Scientist: The target is a TonB C-terminal domain-containing protein from Pseudomonadota.

Target sequence: MNNPAPDYPRLSKRLREEGVVVLELVVHKDGSVSQVEVQRSSGYPRLDKAALAAVRNWRYVPATRNGEAIDYRYRQPIEFSLTRAQQ

Starting nanobody, numbered sequentially like the target: QVQLQESGGGLVQAGGSLRLSCAASGTISDFYLMGWYRQAPGKQREWVAGILYDGVSFYADFVKGRFTISRDNAKNTVFLQMNSLKPEDTAVYYCNRSPGPTSDSRGPWGKGTQVTVSS

Co-folded model of the target and the binder:
């Protein structure tokens, strides 16, 4: 249903750390993910770690190629912003 | 500076077909994942289909094999071939970049293209 945003680490809020983490992951035919790794760091390891922890439990719609379900690599950006409202 | 223009909508009888086009401008990185969305009167906008740069495709369950998304990267154009159309498919259709295969896009949105399916 919904993939919850990562928890914004309290120390990162205090230190005003912001950025975008780009993760790379494998989406399986059942919608689960594996091999979640940082493809592009936010510049802050604490934010990167929060993104990894959240996305490991996310679900995706399975990908298809020529009408057939496949496993596929996907790049997922995750934004951490103190000025943008959380949804 | 991505500019998106939808076209190809129209009035068609149930069981008919339409081919929608989405012409986009901008850098190639802005087109990693493109999606089609639709909004019927009084309903929330909903995701219909998505396509990655390399042609890997995603479809909402209600599509049930009736629609096919495709892209021509040389022309920065995304297509939606809609077959076996039903009155329930009546909506304004929008294309946009997508943050994920099923994630709602935040906009900006174009004017869209109206698809009307008569019974």
């Amino acid at each position: 249903m919904n993939n919850p945003a990562p928890d914004y680490p309290r120390l990162s809020k205090r230190l005003r750390e912001e950025g975008v983490v780009v993760l790379e992951l494998v989406v399986h035919k059942d919608g689960s993910v594996s091999q979640v790794e940082v493809q592009r760091s936010s510049g802050y390891p604490r934010l990167d770690k929060a993104a990894l922890a959240a996305v490991r439990n996310w679900r995706y719609v399975p990908a298809t190629r020529n009408g057939e379900a496949i496993d596929y690599r996907y790049r997922q950006p995750i934004e951490f912003s103190l000025t943008r409202a959380q949804q | 500076q991505v500019q998106l223009q939808e076209s190809g909508g129209g009035l068609v009888q149930a069981g008919g077909s339409l081919r929608l086009s989405c012409a986009a401008s901008g850098t190639i990185s802005d087109f990693y994942l493109m999606g089609w969305y639709r909004q019927a009167p009084g309903k929330q906008r909903e995701w219909v289909a998505g396509i990655l740069y390399d042609g890997v495709s995603f479809y909402a369950d209600f599509v049930k094999g009736r629609f096919t998304i495709s892209r021509d990267n040389a022309k920065n154009t995304v297509f939606l071939q809609m077959n076996s159309l039903k009155p329930e498919d009546t909506a304004v259709y929008y294309c946009n970049r997508s943050p994920g295969p099923t994630s709602d896009s935040r906009g900006p949105w174009g004017k869209g293209t109206q698809v009307t399916v008569s019974s």

Colleague: These structures and binding effects may be plausible, but all are computed, not measured.

Scientist: The first mutant has leucine in place of the binder's Phe31, in CDR1, whose contacts are unknown because the starting design has no reliable pose. What does that do to the strength of the complex?

Colleague: It is predicted to strengthen it greatly, and this becomes the parent. Leu31 rests against target Val22 and Arg75, where a smaller, flexible hydrophobic side chain may fit better than a ring.

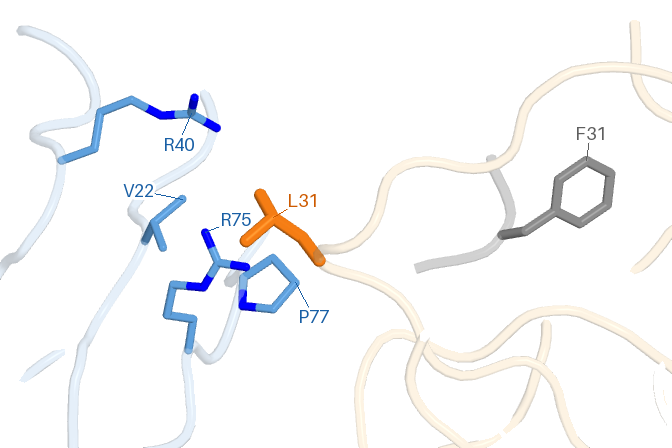
Leucine in place of Phe31 near target Val22 and Arg75, with the old side chain gray, the new orange and target residues blue. Here and below, any dashes link polar atoms that lie close in one sampled model; only those that persist from model to model count as bonds in the text.

Scientist: Next come isoleucine in place of Tyr32, which touches target Pro77, and, in CDR3, phenylalanine for Gly100 and tyrosine for Pro101. Gly100 grazes target Tyr74 and Gln76, while Pro101 lies on target Tyr60 and Tyr74. What is the impact on binding?

Colleague: Predicted strength increases, making this the parent. Ile32 has no stable contact, but Phe100 covers target Met1, Tyr60 and Tyr74. Tyr101 reaches target Asn3, Ala5, Pro6, Trp58 and Ile78 and hydrogen-bonds to Glu79's backbone. The rings probably bury more surface, though no mutation can be credited alone.

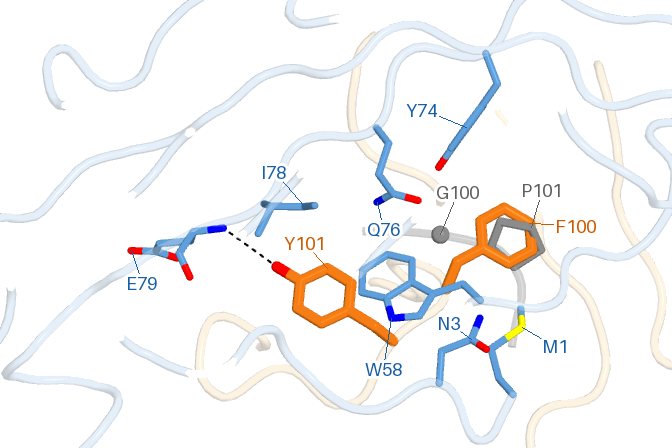
Phe100 and Tyr101 near target Met1, Trp58 and Glu79.

Scientist: Consider valine in place of Leu52, aspartate for Ser57 and glutamate for Asp104. In CDR2, Leu52 touches target Tyr72 and Tyr74, and Ser57 bonds through its backbone to target Thr64; Asp104 meets target Arg84. Is this worth synthesizing for tighter binding?

Colleague: No, it is predicted to bind far worse. The pose shifts, and although Asp57 adds a bond to Thr64, Val52 loses Tyr74 and Glu104 loses Arg84. Valine may be too short to span both tyrosines.

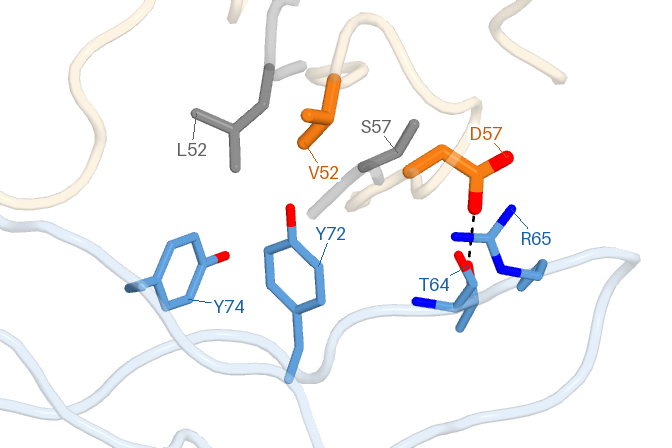
Val52 and Asp57 near target Thr64, Tyr72 and Tyr74.

Scientist: Does aspartate in place of Leu31, with isoleucine for Tyr101 and asparagine for Asp104, damage the interface? The originals touch target Arg75, the Trp58 patch and Arg84, respectively.

Colleague: Yes, predicted binding suffers badly. Asp31 finds no lasting partner, Ile101 moves to target Tyr60 and Tyr74, and Asn104 only brushes target Asn2. Lost packing is a likely cause.

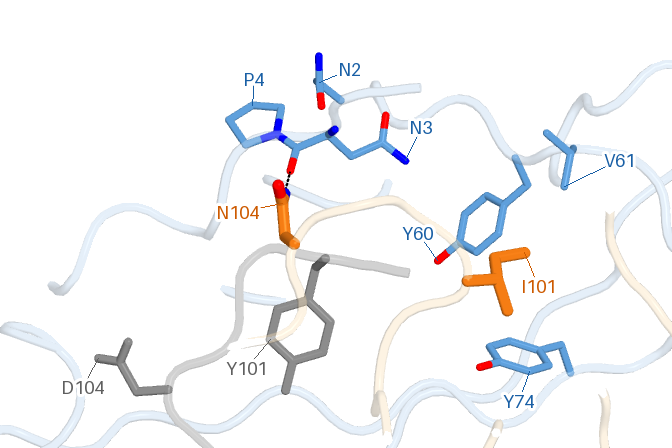
Ile101 and Asn104 near target Asn2, Tyr60 and Tyr74.

Scientist: Thr102 shares a backbone hydrogen bond with target Asn3. What does glycine in its place do to the complex?

Colleague: It weakens it sharply in the prediction, leaving no dependable pose. Glycine could make the same bond, so perhaps its flexibility unsettles this version of the loop.

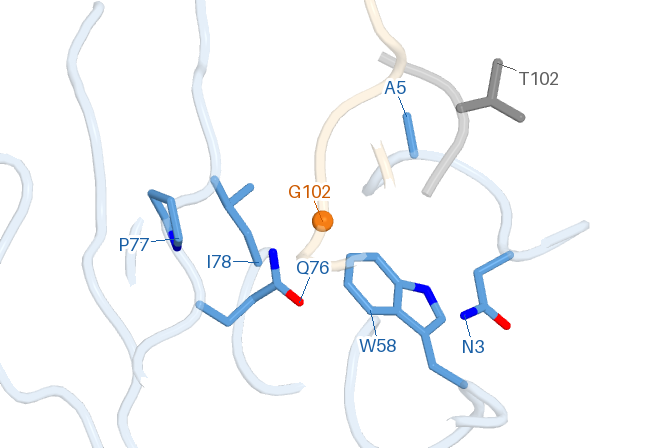
Gly102 near target Asn3 and Trp58, overlaid on the parent's pose.

Scientist: How is binding affected by isoleucine in place of both Leu31 and Phe58, plus aspartate for Thr102? Leu31 touches target Arg75, Thr102 bonds to target Asn3, and Phe58 covers target Val61, Pro62, Ala63 and Tyr74.

Colleague: Computed strength falls steeply, and the pose becomes uncertain. Isoleucine may not cover what the flat ring does, but any of the three could be responsible.

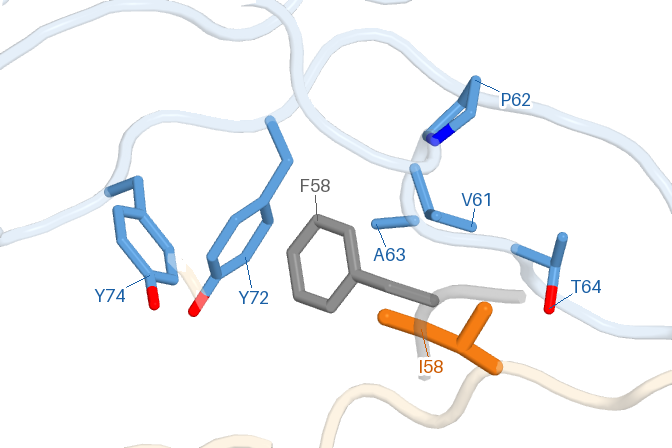
Ile58 near target Val61, Pro62, Ala63 and Tyr74.

Scientist: Val56 sits against target Tyr72. Is isoleucine in its place worth making?

Colleague: No, expect much weaker binding, with no settled pose. The contacts don't explain why one extra carbon costs so much.

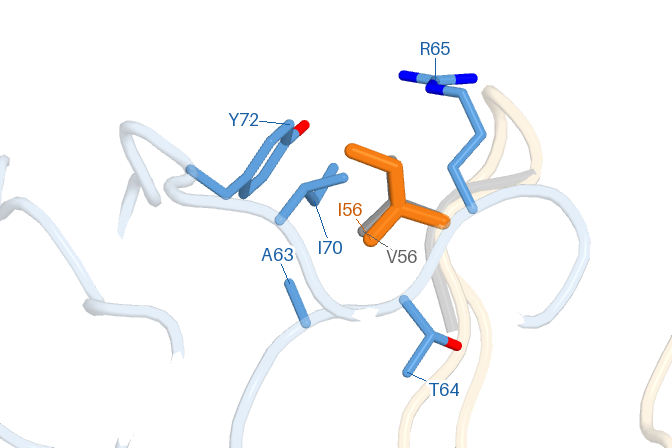
Ile56 near target Tyr72, overlaid on the parent's pose.

Scientist: Take aspartate in place of Ser57, methionine for Phe58 and histidine for Tyr101, at the contacts with target Thr64, Val61 to Ala63, and the Trp58 patch. Does that harm the interface?

Colleague: Yes, severely, according to the prediction, and no clear pose emerges. Replacing two large rings may cost too much packing.

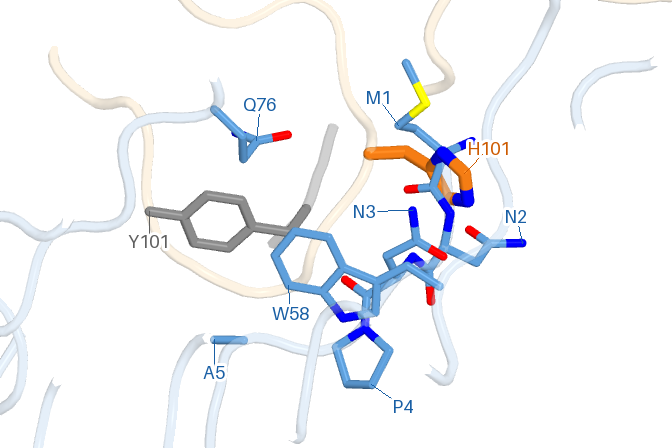
His101 near target Asn3, Ala5 and Trp58, overlaid on the parent's pose.

Scientist: What happens to the complex with threonine in place of Ser57, isoleucine for Tyr101 and asparagine for Asp104? They currently meet target Thr64, the Trp58 patch and Arg84.

Colleague: It is modelled as far weaker. Thr57 adds bonds to Thr64, but Ile101 again moves to target Tyr60 and Tyr74, and binder Phe100 loses both. The CDR3 pair, shared with an earlier much weaker mutant, is the likelier cause.

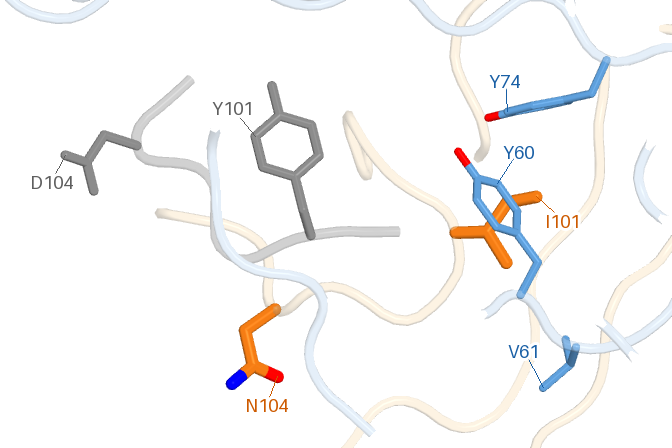
Ile101 and Asn104, with target Tyr60, Val61 and Tyr74.

Scientist: What is the impact of proline in place of Leu52, which lies on target Tyr72 and Tyr74?

Colleague: Predicted binding drops heavily, without a trustworthy pose. Proline has less reach and no backbone NH, so it may both lose packing and distort CDR2.

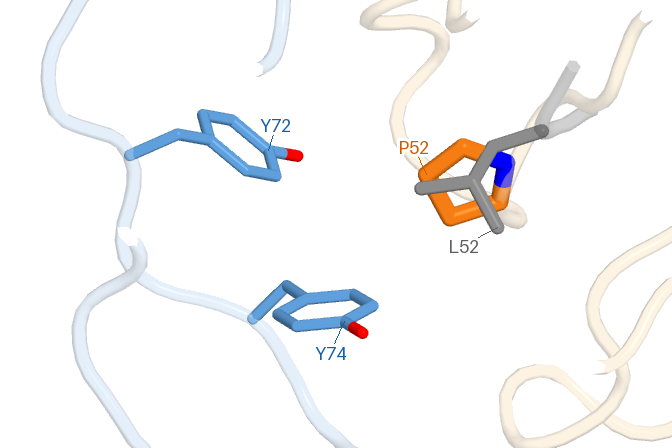
Pro52 near target Tyr72 and Tyr74.

Scientist: Tyr101 packs around target Trp58 and bonds to the backbone of target Glu79. Is phenylalanine in its place worth synthesizing?

Colleague: No, it is expected to bind worse. Phe101 settles on target Tyr60 instead, and binder Phe100 and Thr102 lose their backbone bonds to target Asn3. The hydroxyl probably anchors this loop arrangement.

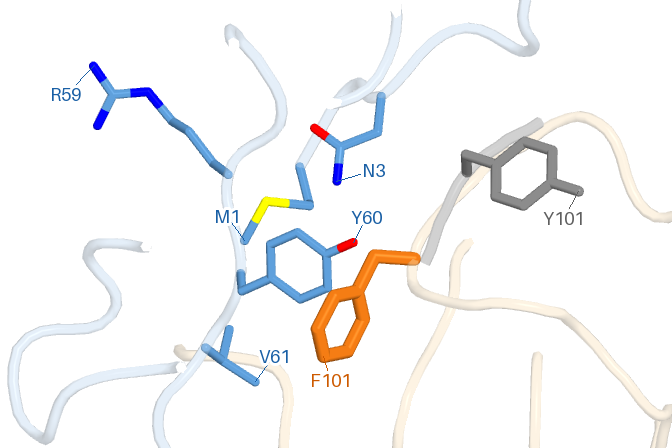
Phe101 near target Asn3 and Tyr60.

Scientist: Is the interface damaged by glutamine in place of Phe58, glycine for Pro99 and methionine for Phe100? Phe58 covers target Val61 to Ala63, Pro99's backbone bonds to target Gln76, and Phe100 touches target Met1, Tyr60 and Tyr74.

Colleague: Yes, predicted binding is far poorer, with no convincing pose. Losing two rings while loosening CDR3 could explain it.

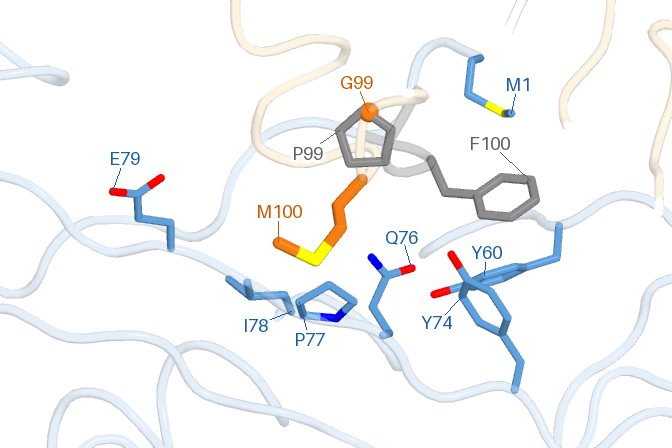
Gly99 and Met100 near target Tyr60, Tyr74 and Gln76, overlaid on the parent's pose.

Scientist: What do tyrosine in place of both Asp54 and Ser105, and tryptophan for Tyr101, do to the complex? Asp54 forms a salt bridge with target Arg65 and bonds to target Tyr72; the other two bond to target Glu79.

Colleague: They weaken it greatly in the model, and the pose changes. Tyr54 lands on target Tyr60 and Tyr74, Trp101 on target Ala5, Pro6, Tyr8 and Phe80, and Tyr105 skims target Thr83. The added bulk seemingly cannot replace the lost polar bonds.

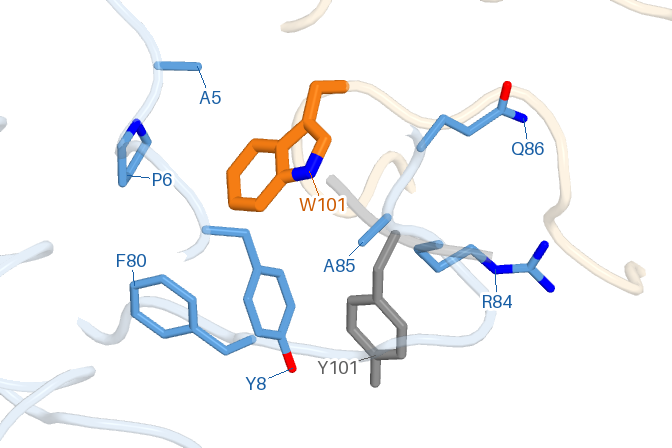
Trp101 near target Ala5, Pro6, Tyr8 and Phe80.

Scientist: Now threonine in place of Ser57, proline for Tyr101 and glycine for Thr102, which meet target Thr64, the Trp58 patch and Asn3. How does binding respond?

Colleague: Predicted strength rises, and this becomes the parent. The pose shifts, with Thr57 still holding Thr64. The restored Pro101 lies on target Tyr60, Val61 and Tyr74 and bonds backbone to backbone with Val61, as Gly102 does with target Met1. Glycine alone was unfavorable, so a rigid neighbor may make its flexibility useful.

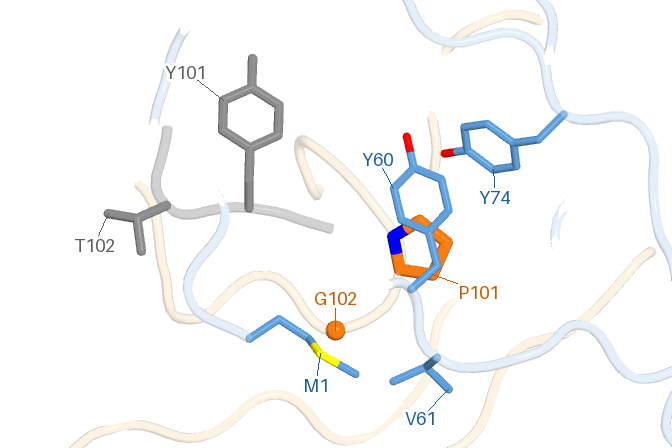
Pro101 and Gly102 near target Met1, Tyr60, Val61 and Tyr74.

Scientist: Is glutamine in place of Asp30 worth making, with phenylalanine for Leu52 and asparagine for Thr57? Asp30 forms a salt bridge with target Arg75, Leu52 touches target Tyr72 and Tyr74, and Thr57 bonds to target Thr64.

Colleague: No, predicted binding is much worse, and the pose is unresolved. Glutamine lacks the charge, and phenylalanine may crowd the tyrosines.

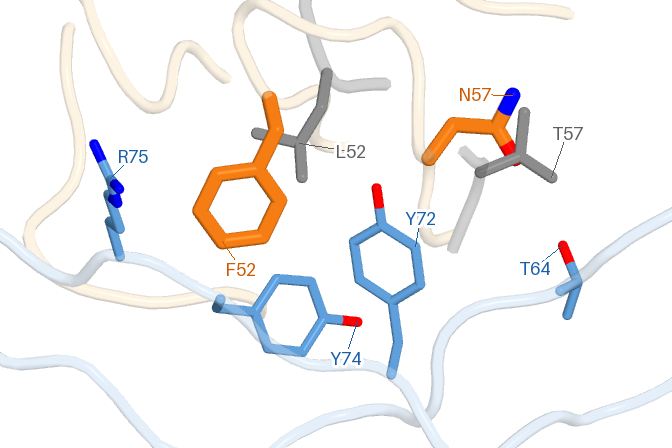
Phe52 and Asn57 near target Thr64, Tyr72 and Tyr74.

Scientist: Does proline in place of Asp30, with leucine for Phe100 and valine for Pro101, hurt the interface? Asp30 pairs with target Arg75, Phe100 now covers target Met1, Asn3, Trp58 and Tyr60, and Pro101 holds target Val61.

Colleague: Yes, modelled binding suffers greatly. Pro30 loses Arg75, Leu100 keeps only Trp58, and Val101 touches target Tyr60 and Tyr74 but loses Val61. Each loss probably contributes.

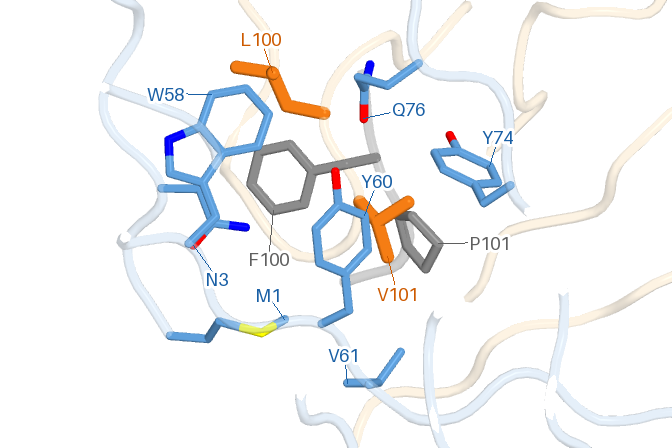
Leu100 and Val101 near target Trp58, Tyr60 and Tyr74.

Scientist: What about the complex with isoleucine in place of Leu33, glutamine for Phe100 and glycine for Asp104? Leu33 and Asp104 only graze target Tyr74 and Met1, while Phe100 lies against target Trp58 and Tyr60.

Colleague: It is predicted to be far weaker, with no firm pose. I suspect the polar glutamine on that aromatic patch, though it isn't tested alone.

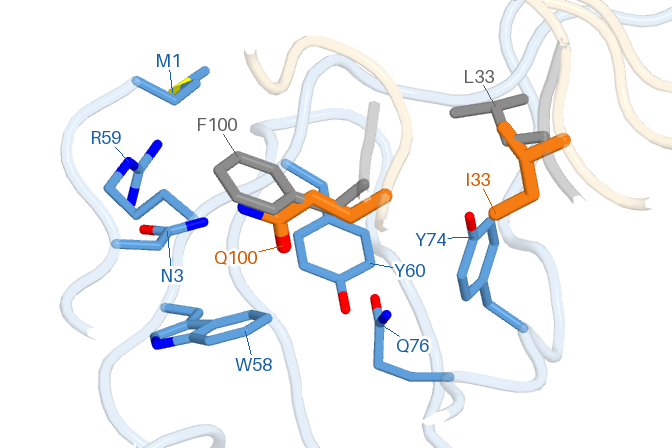
Ile33 and Gln100 near target Trp58, Tyr60 and Tyr74, overlaid on the parent's pose.

Scientist: How does tryptophan in place of Phe58, which covers target Val61, Pro62, Ala63 and Tyr74, affect binding?

Colleague: Computed strength decreases. The larger ring adds target Tyr72 and a bond to Val61's backbone, but binder Pro101 loses its hold on Val61. The two apparently compete for that residue.

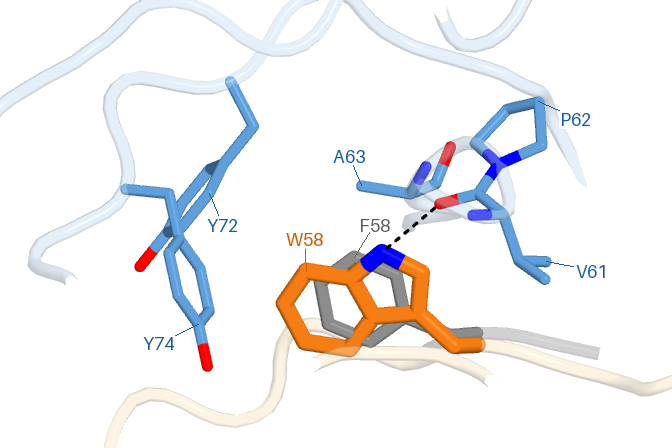
Trp58 of the binder near target Val61, Tyr72 and Tyr74.

Scientist: Is isoleucine in place of Leu31 worth synthesizing, with glutamate for Asp54 and aspartate for Gly102? Leu31 touches target Val22 and Arg75, Asp54 bonds to target Tyr72, and Gly102 to target Met1.

Colleague: No, expected binding is far worse, and no pose is credible. Ile31 and Asp102 also occur together in an earlier mutant lacking a pose, so either may fit poorly.

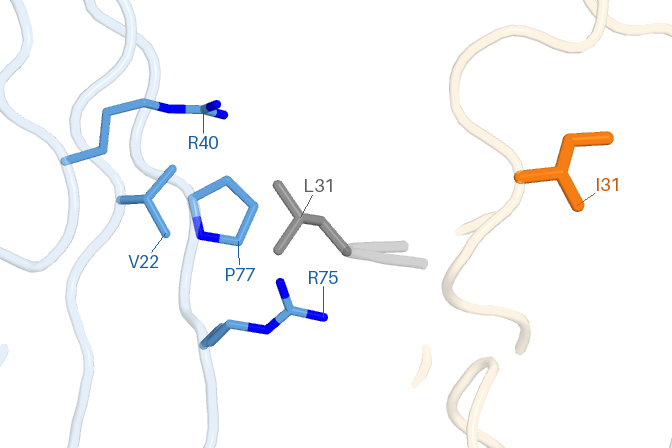
Ile31 near target Val22 and Arg75, overlaid on the parent's pose.

Scientist: Which design is best overall?

Colleague: The current parent, carrying Leu31, Ile32, Thr57, Phe100 and Gly102. It has a confidently modelled interface and is predicted to bind far better than the start.

Its sequence: QVQLQESGGGLVQAGGSLRLSCAASGTISDLILMGWYRQAPGKQREWVAGILYDGVTFYADFVKGRFTISRDNAKNTVFLQMNSLKPEDTAVYYCNRSPFPGSDSRGPWGKGTQVTVSS

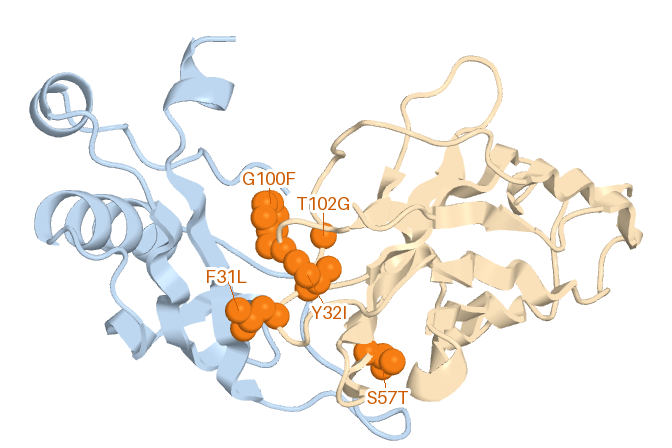
The final complex, target pale blue and binder pale orange, with side chains that differ from the start as orange spheres.

Scientist: So what does this target want from a binder?

Colleague: The predictions favor closely sized hydrophobic side chains: Leu31 on target Val22 and Arg75, Leu52 and Val56 against target Tyr72, Phe58 over target Val61 to Ala63, and Phe100 on target Trp58 and Tyr60. Framework Trp47 also touches target Val61.

Polar contacts complete the fit, with Asp30 pairing with target Arg75 and Asp54 bonding to target Tyr72. The backbones of Thr57, Pro99, Pro101 and Gly102 bond to target Thr64, Gln76, Val61 and Met1, respectively.

The predictions argue against extra bulk at binder positions 56 and 58, proline at 52, and glycine at 102 beside Tyr101. Less certainly, since those mutations come in groups, they disfavor losing the charge at 30 or the rings at 58 and 100.